The starting design is an 80-residue minibinder with two helices joined by an acidic loop, and it has no reliable predicted position on its target, a RiboL-PSP-HEPN domain-containing protein from Mycolicibacter arupensis. Every structure and binding outcome here comes from computation, not experiment.

Target: MSPELLAHFARYLAVLISGYIEQSVKELIREYSRRQGDSRVQRLVGKHVERFRNIDNDKLKQMLDALDPAWWPMLEAAHADDLEALGSIATLRNNISHGGDSGVSLIVVKGYLERIENVVRWLVALLDPPPT

Starting binder: EDDDYKLFLDILFEIYGRLQALLRRSSSDDDDDDDDDDDDFREDLRQIEKDAEEALREYLESSSEEKKDKKKKKKKKKKK

Modelled complex:
Amino acid sequence: MSPELLAHFARYLAVLISGYIEQSVKELIREYSRRQGDSRVQRLVGKHVERFRNIDNDKLKQMLDALDPAWWPMLEAAHADDLEALGSIATLRNNISHGGDSGVSLIVVKGYLERIENVVRWLVALLDPPPT
Amino acid sequence: EDDDYKLFLDILFEIYGRLQALLRRSSSDDDDDDDDDDDDFREDLRQIEKDAEEALREYLESSSEEKKDKKKKKKKKKKK
Repeated sequence: MSPELLAHFARYLAVLISGYIEQSVKELIREYSRRQGDSRVQRLVGKHVERFRNIDNDKLKQMLDALDPAWWPMLEAAHADDLEALGSIATLRNNISHGGDSGVSLIVVKGYLERIENVVRWLVALLDPPPT
Repeated sequence: EDDDYKLFLDILFEIYGRLQALLRRSSSDDDDDDDDDDDDFREDLRQIEKDAEEALREYLESSSEEKKDKKKKKKKKKKK
């Protein structure tokens, strides 16, 4: 596979991974608000999360801080390295560089996905904990 | 090499599985979901599908002559 095609595939996968975590976080927050039982709060939360696009670490922090400012430091303490992958994915998604001179390999992108999945799993445990 | 192509497909299908699980979780938990919310998410999923299909088509078009002799494995069902 040529370096140019590899870079194209890696950037494309980064777009998909970015969409995956963005939709996961939005859905988790929407379901969290549904458990509160007030439809007006649900609507307000829904409109709030819809405004977030092209998620990165700053936006994820803003989304969590809106619910509880203690949550971001907890996530950062537990998964700082995994959050670096979110930053790398956001950079790949936003960076429309021509060609891939020394582009990110597909194995590195797979590593980013695994780290992103750790973040999503942590958020599931936080926002949708198993019943006691 | 073929390893790069297989790795790309592996990652793509893993992401797809995650997105499909997310969609099913949203649908099966609620009886009367807001139609607009589901439509937006499903539209995003369709766009991701189209983008993936386009990227794959570009790859195959660029290197299809090199990979013309793809082994098609039709595994016979084991009879017992």

Each mutant is built on the best design so far, the incumbent. Residues belong to the binder unless assigned to the target.

Problem: D4, in the first helix, has no dependable contacts. Does D4V give the target a stronger predicted partner?

Solution: No, a weaker one. The binder still finds no settled position, so contacts cannot explain why.

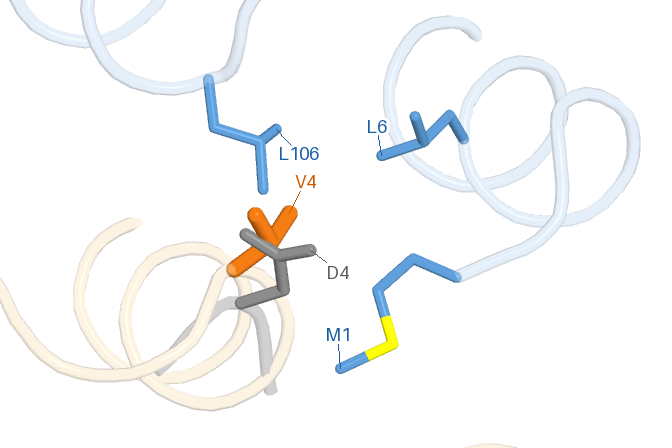
D4V near target M1, L6 and L106, with the old side chain gray, the new one orange and target residues blue. The close-ups each come from a single predicted structure, whose polar contacts are dashed; the text counts only contacts that most of the models share.

Problem: L7 and R18 in the first helix, and S63 in the second, likewise lack known partners. L7Y+R18F+S63F: keep or toss?

Solution: Toss; predicted binding worsens. The added aromatic rings leave the placement uncertain.

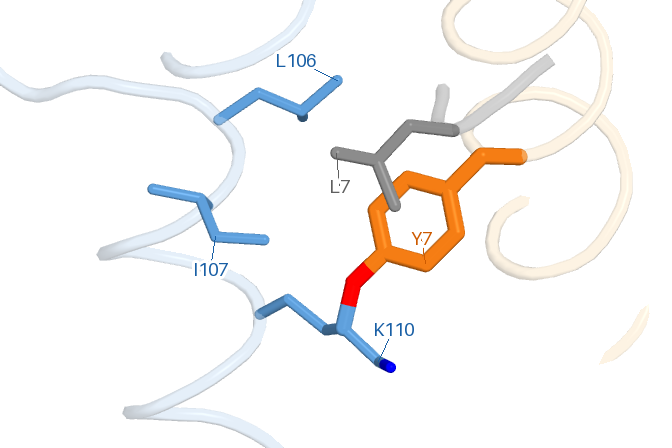
L7Y with target L106, I107 and K110.

Problem: D44, in the second helix, has no established contacts either. Where does D44F stand against the incumbent?

Solution: Far ahead in predicted binding, and it becomes the incumbent. The binder now docks, with F44 against target L16 and G19. Glycine has no side chain, so it probably leaves room for a ring to cover greasy surface that suits aspartate poorly.

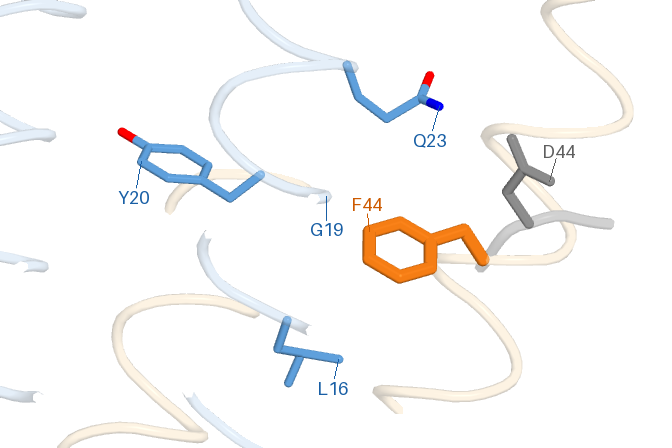
D44F with target L16, G19, Y20 and Q23.

Problem: I15, in the first helix, rests against target L16, I17 and L113. Does I15L make a stronger predicted partner?

Solution: No, a weaker one. Leucine reaches target Y20 but loses target L16. Both side chains are hydrophobic and equal in size, so branching may matter here.

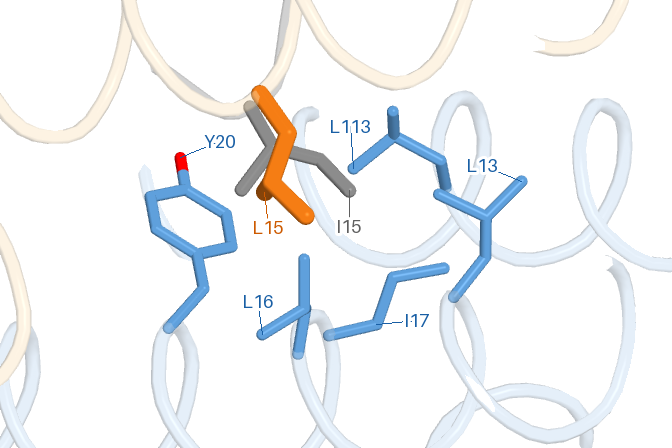
I15L with target L13, L16, I17, Y20 and L113.

Problem: Along the first helix, L12 touches target L13, E14 meets target L113 and the like-charged E117, and L19 touches target Y20. Keep or toss L12M+E14Y+L19Y?

Solution: Toss; computed binding worsens. M12 moves to target Y12, Y14 hydrogen-bonds to target E117, and Y19 to the backbone of target L16 and Y20. But F44 loses target L16, which may outweigh the new bonds.

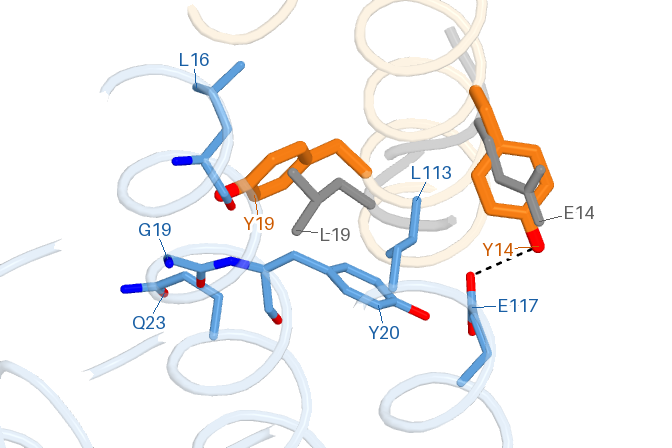
L19Y and E14Y with target L16, G19, Y20, Q23, L113 and E117.

Problem: D4 now lies against target L6. Where does D4G stand?

Solution: Ahead in predicted binding, so G4 is carried forward. It only grazes target L6 and L106. Removing a charge beside leucine may help, although valine also removed it and fared worse in the undocked design.

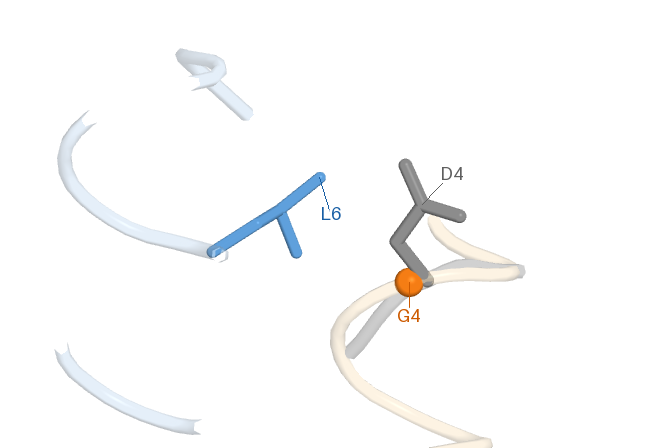
D4G with target L6.

Problem: F8, in the first helix, nestles among target F9, Y12, L13 and L106. Does F8R make a stronger predicted partner?

Solution: No, a far weaker one, with no dependable docking. This hydrophobic cluster probably needs a nonpolar occupant, since burying arginine's charge is costly.

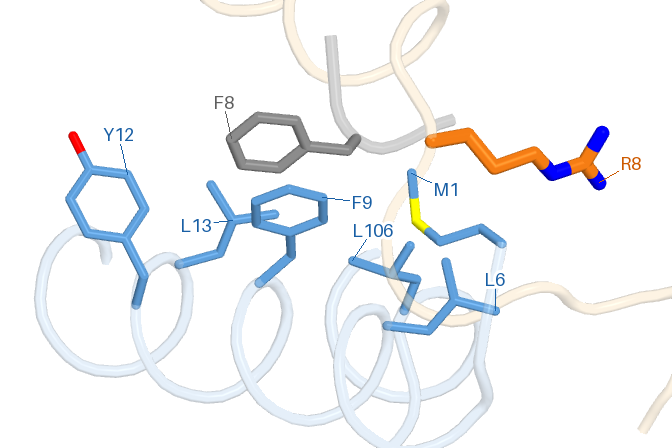
F8R laid onto the earlier design's pose, with target F9, Y12, L13 and L106.

Problem: R18 lies on target Y20 and forms a salt bridge with target E117, loop residue D29 sits near the like-charged target E31, and F44 covers target L16, G19 and Q23. Keep or toss R18V+D29R+F44T?

Solution: Toss; predicted binding worsens sharply. The binder shifts, V18 retains only target Y20, and neither R29 nor T44 holds a contact. The lost ring and salt bridge are both plausible causes.

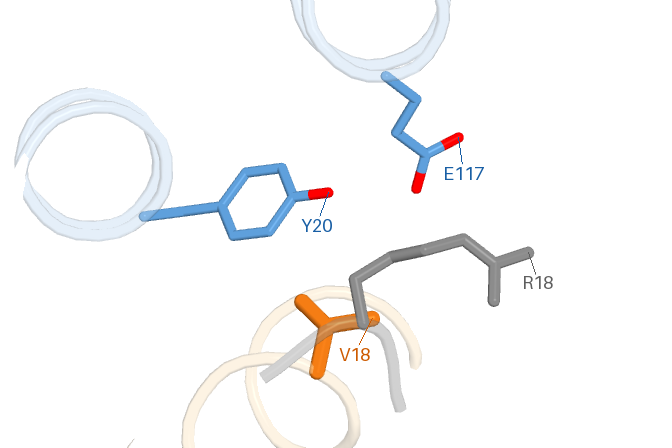
R18V with target Y20 and E117.

Problem: R25, late in the first helix, forms a salt bridge with target D128. Where does R25F stand?

Solution: Behind in predicted binding. F25 touches target L28, E31 and D128, but on this partly acidic surface a ring apparently cannot replace a charge pair.

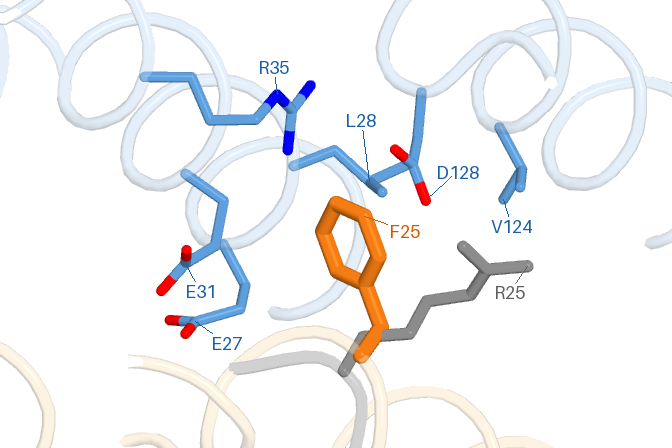
R25F with target L28, E31 and D128.

Problem: D35, in the loop, has no lasting contact with the target. Does D35N make a stronger predicted partner?

Solution: No, a weaker one. N35 holds no contact either, leaving the result unexplained.

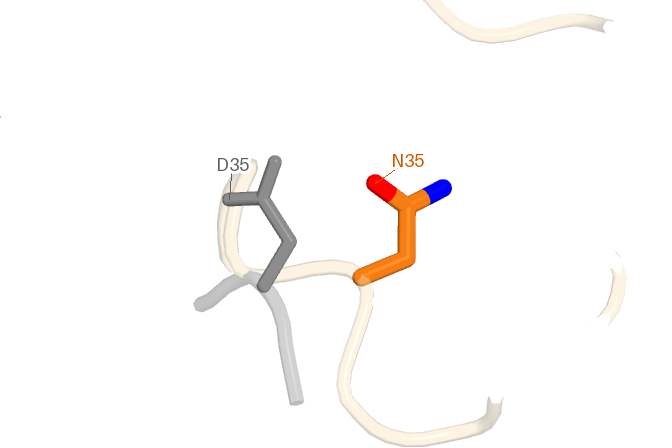
D35N, with the old binder laid onto the new pose and no target residue close enough to draw.

Problem: D37, early in the second helix, forms a salt bridge with target R30 but also presses against the like-charged target E50. Keep or toss D37G?

Solution: Keep; predicted binding improves. G37 hydrogen-bonds to target R30 through its backbone. It seems to shed the repulsion while preserving a link to the arginine.

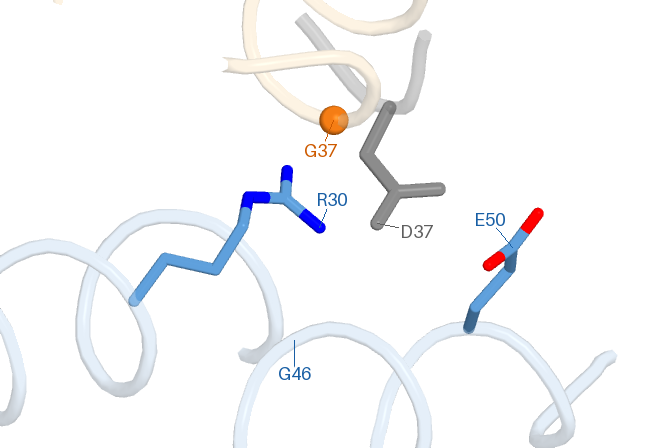
D37G with target R30, G46 and E50.

Problem: Y5, in the first helix, touches target M1 and F9. R18 meets target Y20 and bridges to target E117, though near the positive target R121. A52, in the second helix, has no steady partner. Where does Y5F+R18L+A52S stand?

Solution: Behind in computed binding. F5 keeps the same neighbors and S52 gains none. L18 still touches target Y20 and E117 but cannot form a salt bridge, and the bridges from D35 and D38 to target R34 also vanish. Lost charge pairing is a likely cause, though no change is isolated.

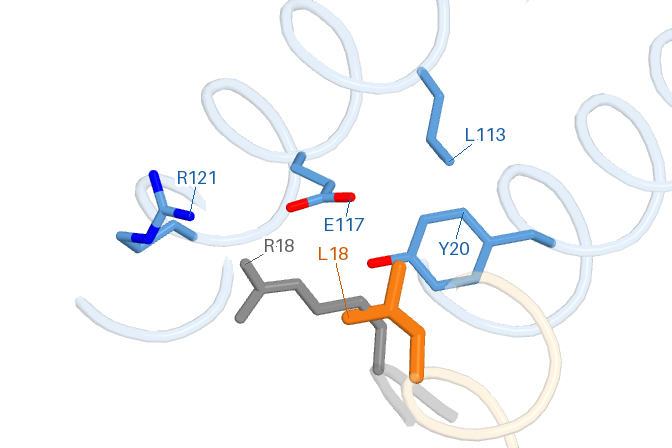
R18L with target Y20, L113, E117 and R121.

Problem: D29 now has no steady contact. In the second helix, F41 lies on target Q23 and E27, and I48 on target L16. Does D29S+F41L+I48V make a stronger predicted partner?

Solution: Yes, and all three changes carry forward. S29 stays free, V48 keeps target L16, and L41 adds a backbone hydrogen bond to target Q23. L22 trades target L28 for Q23, while E14 and R25 each give up an interaction. Smaller side chains may seat the helix better, but the credit cannot be divided.

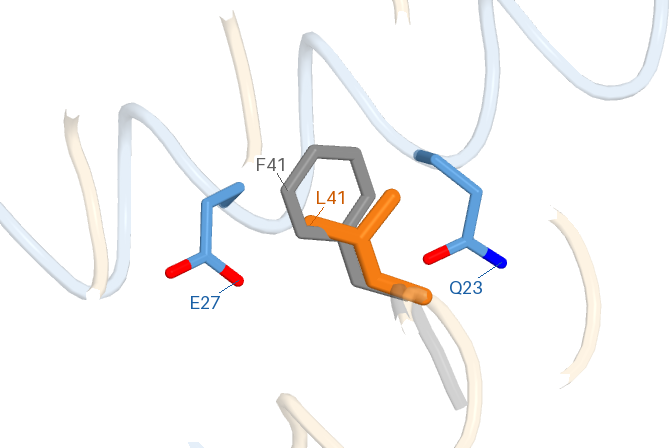
F41L with target Q23 and E27.

Problem: I15 touches target L16, I17 and L113. In the second helix, D40 sits near the like-charged target E50, and A55 has no steady partner. Keep or toss I15L+D40S+A55L?

Solution: Either; predicted binding is about the same, so the incumbent stays. L15 adds target Y20, this time retaining L16. S40 hydrogen-bonds to target Q23, L55 reaches target H8, F9 and Y12, and R25 bridges to target E31, but F8 loses target Y12. Gains and losses may cancel.

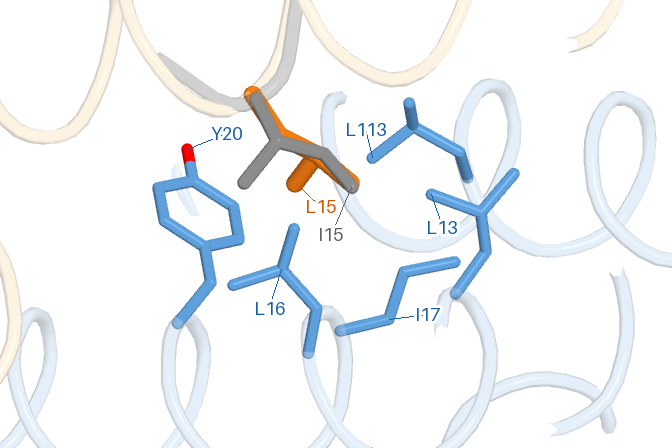
I15L with target L13, L16, I17, Y20 and L113.

Problem: L7 rests on target L106 and I107, first-helix S26 hydrogen-bonds to target E27, and F44 covers target L16 and G19. Where does L7N+S26P+F44Y stand?

Solution: Far behind in predicted binding, with no reliable placement. Any change could contribute: asparagine puts a polar group on greasy surface, proline disrupts helices, and tyrosine's hydroxyl may not fit.

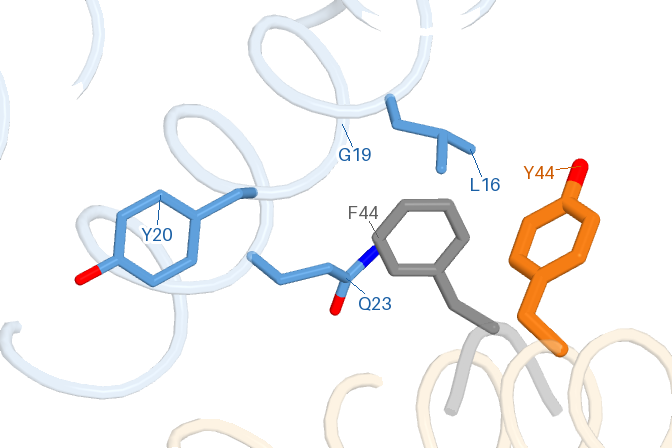
F44Y laid onto the earlier design's pose, with target L16, G19, Y20 and Q23.

Problem: F8 sits among target F9, Y12, L13 and L106, R18 meets target Y20 and E117, and F44 covers target L16 and G19. Does F8L+R18Y+F44V make a stronger predicted partner?

Solution: No, a far weaker one. The binder shifts: L8 keeps only target F9 and L106, V44 moves to target V15, and Y18 swaps the salt bridge for a hydrogen bond to target S24. L7 and I11 also lose target L106. The smaller side chains at 8 and 44 may underfill their sites, though all three changes are suspects.

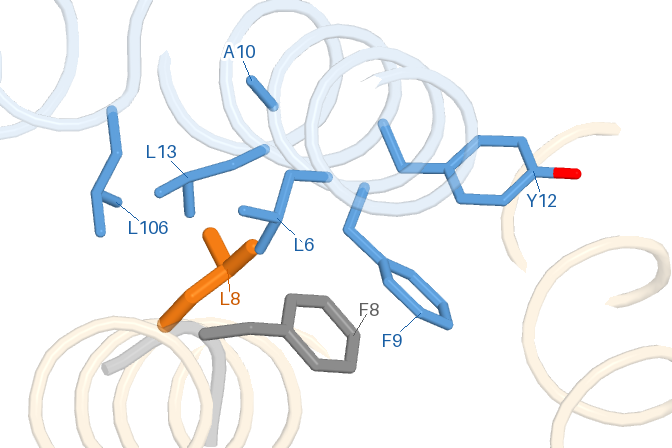
F8L with target F9, Y12, L13 and L106.

The best design overall carries D4G+D29S+D37G+F41L+D44F+I48V. It docks confidently and is predicted to bind far better than the start.

Final binder: EDDGYKLFLDILFEIYGRLQALLRRSSSSDDDDDDDGDDDLREFLRQVEKDAEEALREYLESSSEEKKDKKKKKKKKKKK

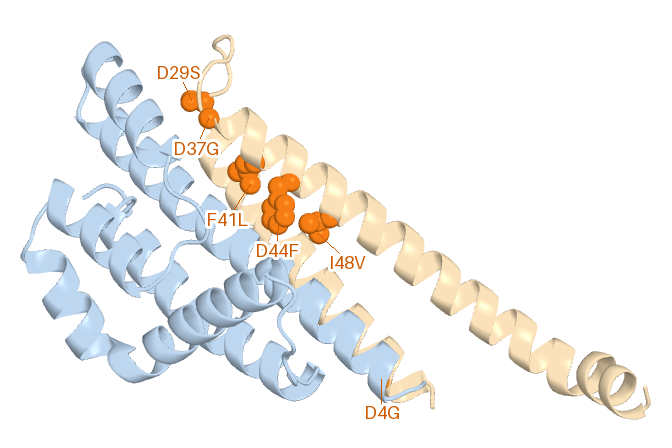
The final complex, with the target pale blue, the binder pale orange and side chains that differ from the start as orange spheres.

The predictions favor a hydrophobic face anchored by two phenylalanines: F8 among target F9, Y12, L13 and L106, and F44 over target L16 and G19. Aliphatic L7, I11, L12, I15, L19 and V48 fill in around them, with isoleucine preferred at 15 when compared alone.

Toward the edges, they favor arginine at 25 for target D128 and probably at 18 for target E117, along with glycine at 4 and 37. L41 against target Q23, S26 bonded to target E27, and D51 bonded to target Y12 add polar links in the final model.

They argue against charging or shrinking the anchors, and against trading those salt bridges for extra packing. Additional contacts alone do not reliably improve predicted binding.